# Antibody design against a streptococcal sensor histidine kinase

Target, a sensor histidine kinase from Streptococcus: MSVSLTYLSDILLTVDSSLDLDSLSPVTQSTLSMVLRELANNVIKHSKADSCQIRLSRNRGIILEFEDDGCGFKEVTGQELQSIRERLSLVDGDLEILSQSHPTIIRVHLKEGGKA

Starting antibody Fv, numbered sequentially along each chain: VH: EVQLQESGPSLVKPSQTLSLTCSVTGDPSTSGLVSWIRKFPGNKLEYMGYIMRSGKTFYHPSLKSRISITRDTSKNQYYLQLNSVTTEDTATYYCARIPYDYWGQGTSVTVSS VL: DIVLTQSPATLSVTPGDSVSLSCRASQSVGNDLHWYQQKSHESPRLLIKYASTLMSGIPSRFSGSGSGTDFTLSINSVETEDFGMYFCQQTDDRPSTFGGGTKLEIK

Folding the sequences together gives this model.
């Protein structure tokens, strides 16, 4: 498992990955990159948290879990999450909001093997 | 397939420390967030606090001086410690995971001399 | 702390009746309001999340409505298995809080 740390406008972002991202199909890599970028943008715009965590793992496909300790995503549900959902539909993936705020927890699931 | 189970003493004397364990089994890909909730006699529910996967905690302000929530990620266990208990801490204690659809069976704790 | 007031405290009905349970919040909680059922000697069971989203495996006779401060859980044609306690919970602001509950009992 590898751990990455970075700062997004004074918010500490931790990315934990048990995946070798370079071994994934190009469609899966592109999808994960887009999802990560959109989640990071939402953290910058809307979260009042000091830190957040993204975890990537494999369990019946690829699972991305996002977690922060702030106000969350409730003001940004419709349009901003829509682009993520539209991209996920191309790979038969889905996005579930497990908790909207205090804390915010989002899970993304993608089927492995490039159903594109 | 996620299962939670609380364990610990059913009787604790006033001024002692209540220590409970929540054991989680099943799908390890879920978040590590565990919440502790208690139900008093008379059917009143109180959200006690939680611990995030990052290790950060939130505690109910009325309990903040007495409560500690910790975990051992290698055992997938979560711990509640409540210091200086009184008879008012008599309750059924639950652990639960987000999205709140996985609850343990609850453990009844009586605080009595 | 956000206070949730559930009414009535007790609701006595005959199987087949349709009922509505009220939960009112002391300030707006948006749609961050959830409904639970708890039968004797069981753990709480999540019925409705975010005011109106029915959980998988919950019978369609259950529905939720409302936003802001006023919320309703509806049960169309109560069955004998539905008797028990019902709680609302808000997760809009910390600490999360529960209502005092409504007991649904057989008349």

All structures and binding outcomes here are computed, not measured.

## The position 50 tyrosines and surrounding loops

Problem 1. With Y to H at heavy-chain position 50 and Y to V at light-chain position 50, how does binding compare with the starting template?

Solution. Predicted binding is about the same, so the template stays. Both smaller residues lose their packing, at target H102 and P103 and at Q100 respectively. New contacts, including a salt bridge from heavy-chain R53 to target E67, may compensate.

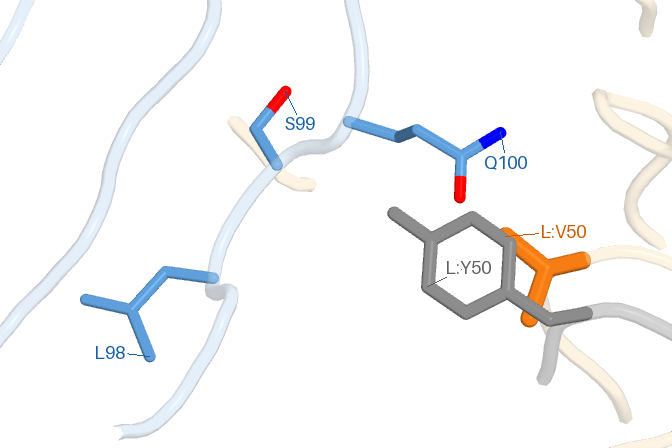
Light-chain Y (gray) to V (orange) at position 50, with target L98, S99 and Q100 (blue). Throughout, dashed lines are the polar contacts of just the one model drawn; the text goes by what most predictions agree on, which may be fewer bonds.

Problem 2. Is binding preserved, improved or reduced following heavy-chain M to N at position 52 and R to L at 53, plus light-chain R to L at 94?

Solution. Reduced, in the prediction, and the template is kept. The old residues contact target R55, E67, D69, H102 and P103. The variant cannot be placed reliably, leaving the cause unclear.

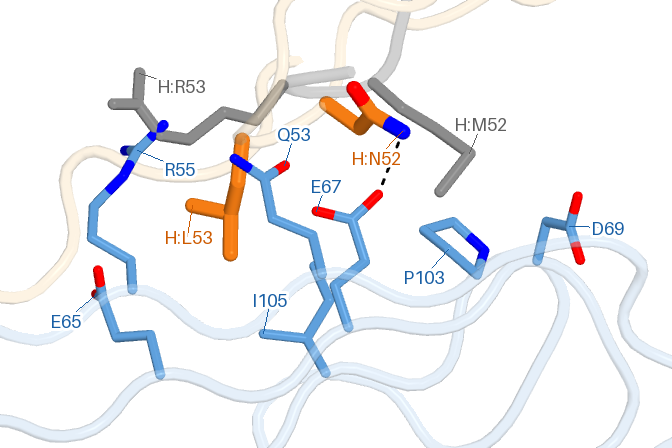
Heavy-chain M to N at position 52 and R to L at 53, with target R55, E67 and D69.

Problem 3. Where does heavy-chain T to P at position 30 land relative to the template?

Solution. On par in predicted binding, and it is not adopted. Either residue only grazes target E65, and losing the hydrogen bond from heavy-chain D27 to target N59 appears harmless.

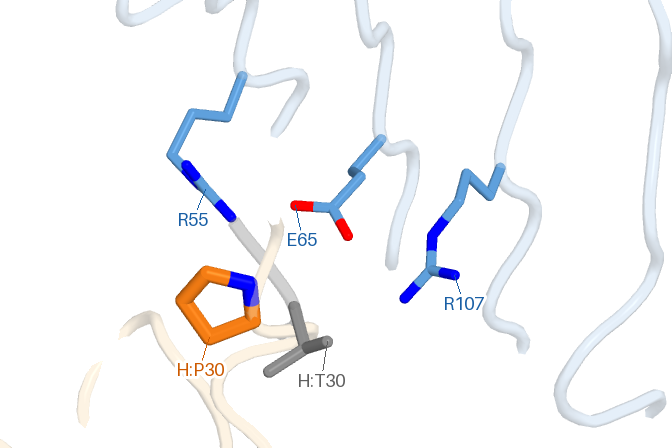
Heavy-chain T to P at position 30, with target R55, E65 and R107.

Problem 4. Can heavy-chain T to S at position 30 and L to V at 33, plus light-chain Y to F at 50, be regarded as beneficial?

Solution. No, they are predicted to be inconsequential and are dropped. Heavy-chain V33 keeps target I105 but loses P103. Light-chain F50, lacking a hydroxyl, gives up a hydrogen bond to target Q100 while adding packing against I97.

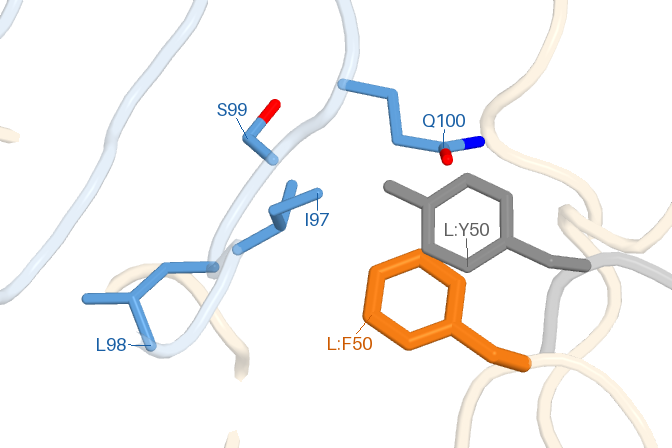
Light-chain Y to F at position 50, with target I97 and Q100.

## CDR-H2 and the target strands

Problem 5. Is heavy-chain R to V at position 53 predicted to strengthen or weaken binding?

Solution. It is predicted to strengthen binding, and the variant becomes the template. Valine retains the packing against target R55 and the backbone hydrogen bond to E67. It also removes a positive charge beside R55, probably relieving repulsion.

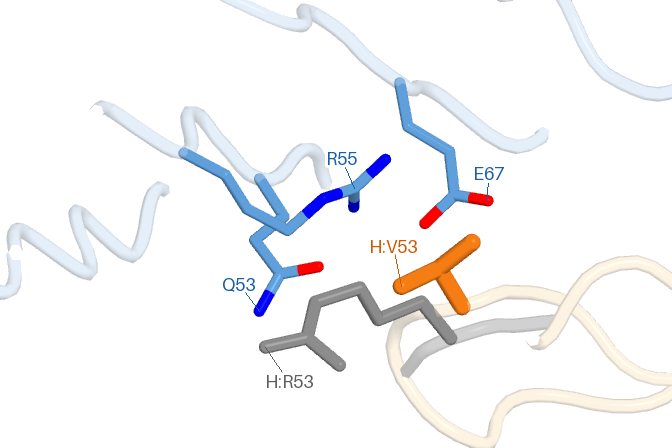
Heavy-chain R to V at position 53, with target Q53, R55 and E67.

Problem 6. How does a variant with heavy-chain S to T at position 29 and S to D at 54, plus light-chain D to V at 32, bind?

Solution. It is predicted to bind more weakly than the template and is discarded. Hydrogen bonds disappear between heavy-chain position 54 and target E67, and between light-chain position 32 and target Q100. An acid near E67 may be unfavorable, but this step does not isolate it.

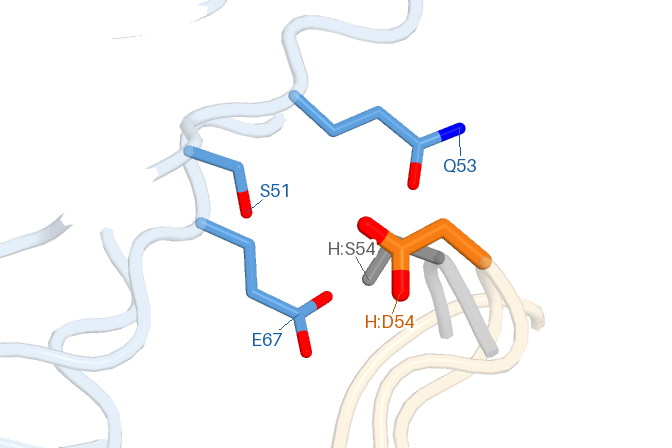
Heavy-chain S to D at position 54, with target S51, Q53 and E67.

Problem 7. Is binding preserved, improved or reduced following heavy-chain M to F at position 52 and I to H at 98, plus light-chain D to H at 32?

Solution. Greatly improved, in the prediction, and all three enter the template. The antibody shifts on the target. Heavy-chain F52 keeps target E67 and D69 and trades P103 for S51, C52 and D68, a surface that may suit a flat ring. Heavy-chain H98 rests against target H102, whereas isoleucine makes little contact. Light-chain H32 leaves target Q100 to hydrogen-bond with the backbone of C71 and F73. No single substitution can take the credit.

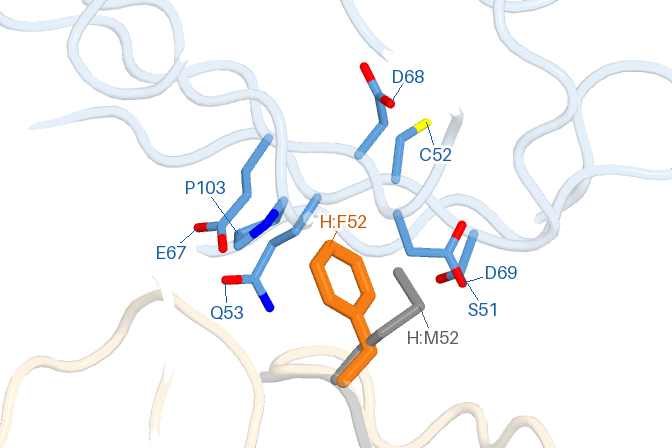
Heavy-chain M to F at position 52, with the old binder overlaid on the new pose beside target S51, E67 and D69.

## Loops facing target E67 to K74 and H102

Problem 8. Where does a variant with heavy-chain S to Q at position 31, F to I at 52 and P to Y at 99 land?

Solution. Far below the template in predicted binding, so it is rejected. It replaces both the F52 ring and the proline lying against target S99, P103 and I105. Disrupted packing is plausible, but no dependable pose emerges to show it.

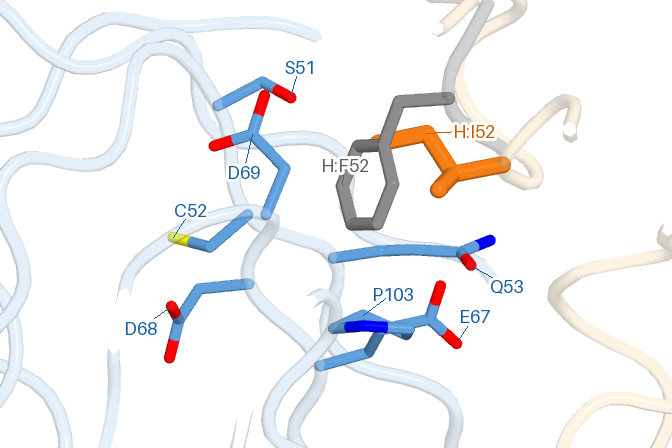
Heavy-chain F to I at position 52, with target S51, E67 and D69.

Problem 9. Can heavy-chain G to W at position 32 and V to D at 53, plus light-chain R to A at 94, be considered beneficial?

Solution. No, they are predicted to be highly detrimental, and the template stands. Alanine cannot reproduce the salt bridges from light-chain R94 to target D50 and D69. Tryptophan may crowd the spot where the glycine backbone bonds to target E67. The variant's placement is too uncertain to confirm either cause.

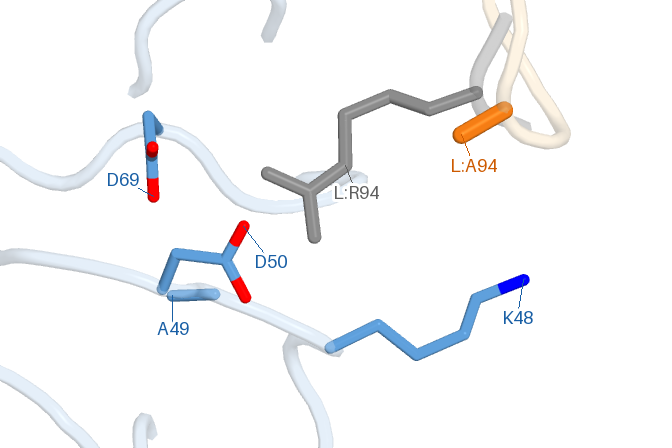
Light-chain R to A at position 94, overlaid on the template's pose, with target K48, D50 and D69.

Problem 10. Are heavy-chain V to N at position 53 and H to G at 98, plus light-chain H to D at 32, predicted to strengthen or weaken binding?

Solution. They are predicted to weaken it sharply, and none is kept. The old residues engage target Q53, H102 and the loop from C71 to K74, respectively. Any of these contacts could matter, but the variant gives no trustworthy structure.

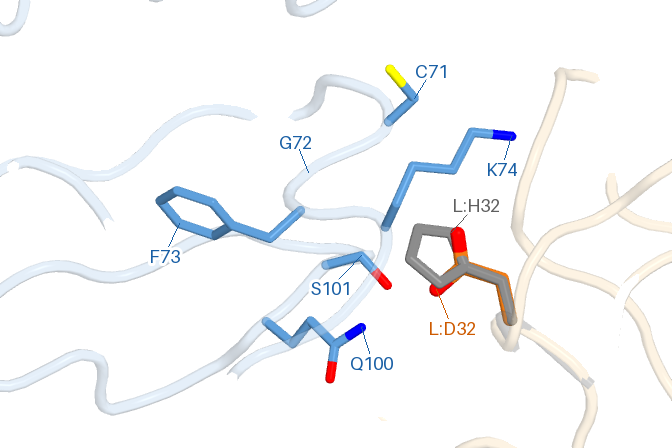
Light-chain H to D at position 32, overlaid on the template's pose, with target C71, F73 and K74.

## The CDR-H2 tip and light-chain contacts

Problem 11. How does a variant with heavy-chain V to L at position 34 and S to T at 54 bind?

Solution. It is predicted to bind more tightly than the template and replaces it. Threonine keeps serine's hydrogen bond to target S51 and packing against T14, while adding C52 and Q53, plausibly through its extra methyl group. Heavy-chain position 34 makes no consistent target contact either way, though an indirect contribution remains possible.

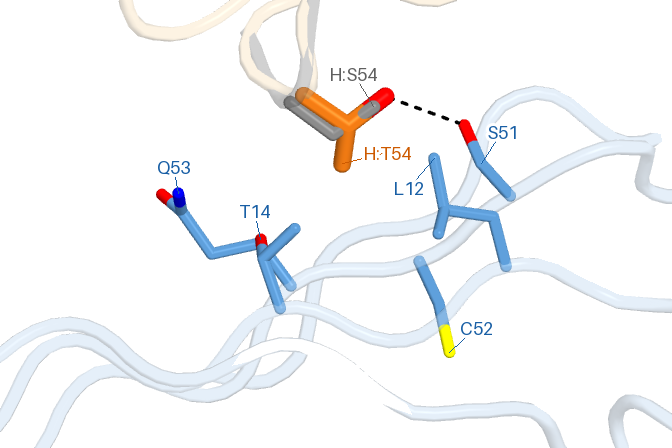
Heavy-chain S to T at position 54, with target T14, S51, C52 and Q53.

Problem 12. Is binding preserved, improved or reduced following heavy-chain T to R at position 54 and H to A at 98, plus light-chain D to G at 92?

Solution. Predicted binding is greatly reduced, so the template stays. The long arginine abandons target S51 through Q53 for V3 and a salt bridge with D16. Glycine loses the salt bridge to target K74, and heavy-chain P99 loses packing. Heavy-chain position 98 makes only glancing contact either way. The effects cannot be separated.

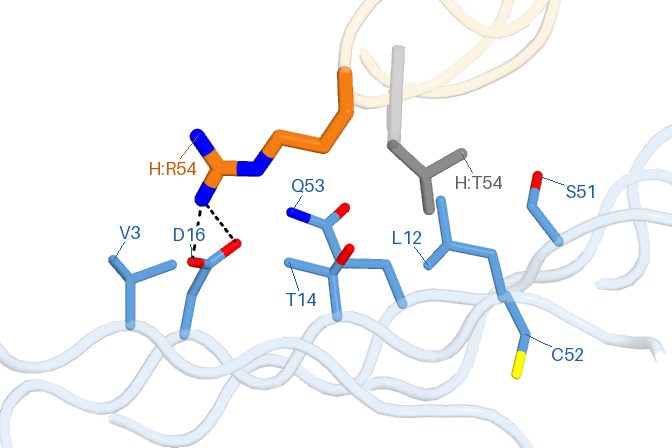
Heavy-chain T to R at position 54, with target V3, T14, D16 and S51.

Problem 13. Where does light-chain D to E at position 92 land relative to the template?

Solution. On par in the prediction, so aspartate stays. Both acids form a salt bridge with target K74, suggesting that the extra length matters little.

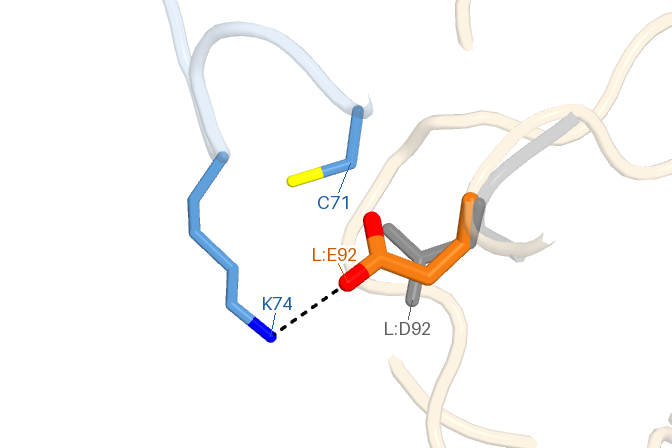
Light-chain D to E at position 92, with target C71 and K74.

Problem 14. Can light-chain Y to T at position 50 be regarded as beneficial?

Solution. No, it is predicted to be inconsequential, and tyrosine remains. Threonine loses the packing against target Q100 and the hydrogen bond to the S101 backbone. These seem dispensable, or are offset by a hydrogen bond from heavy-chain Y47 to target H102.

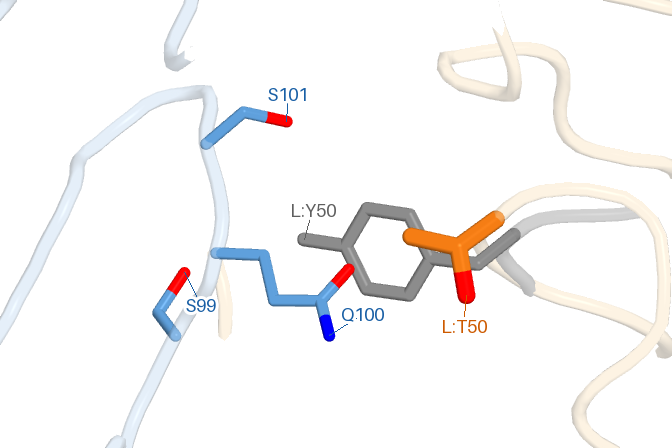
Light-chain Y to T at position 50, with target Q100 and S101.

Problem 15. Is heavy-chain V to K at position 53 predicted to strengthen or weaken binding?

Solution. It is predicted to weaken binding, so valine stays. Valine sits against target Q53, whereas lysine forms a salt bridge with E67 but brings positive charge near R55. Repulsion probably outweighs the bridge, consistent with step 5.

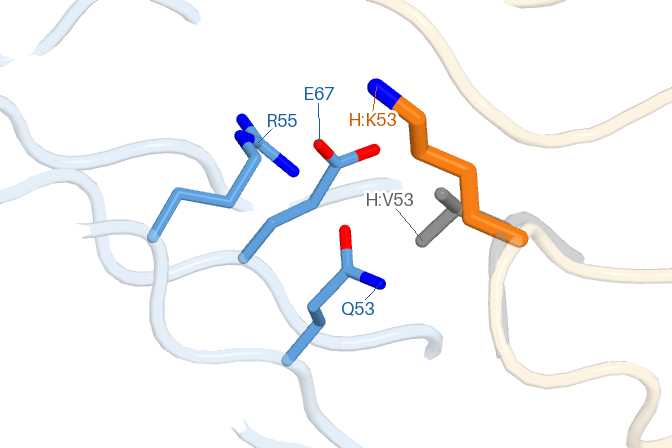
Heavy-chain V to K at position 53, with target Q53, R55 and E67.

## The whole interface

The best design combines steps 5, 7 and 11 and is predicted to bind far better than the start, with a confidently modelled interface.

Its sequence: VH: EVQLQESGPSLVKPSQTLSLTCSVTGDPSTSGLLSWIRKFPGNKLEYMGYIFVTGKTFYHPSLKSRISITRDTSKNQYYLQLNSVTTEDTATYYCARHPYDYWGQGTSVTVSS VL: DIVLTQSPATLSVTPGDSVSLSCRASQSVGNHLHWYQQKSHESPRLLIKYASTLMSGIPSRFSGSGSGTDFTLSINSVETEDFGMYFCQQTDDRPSTFGGGTKLEIK

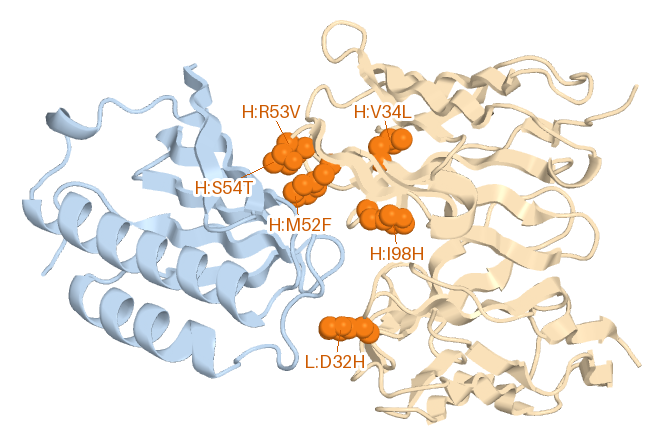
The final complex, with the target pale blue, the binder pale orange and the substituted side chains as orange spheres.

The predictions favor a CDR-H2 that fits closely against the target strands: aromatic F52, uncharged V53 and small, hydroxyl-bearing T54 on the heavy chain. Heavy-chain G32 offers its backbone to target E67, while nonpolar L33 and P99 cover the target's P103 region. On the light chain, they favor H32 bonding to the target F73 backbone, an acid at 92 for target K74, and R94 for target D50 and D69. Most of these preferences rest on contacts and grouped substitutions.

Light-chain position 50 appears tolerant. The clearest thing to avoid is positive charge at heavy-chain position 53. The predictions also disfavor combinations that put bulky residues at heavy-chain positions 32, 54 or 99, or remove the light-chain salt bridges.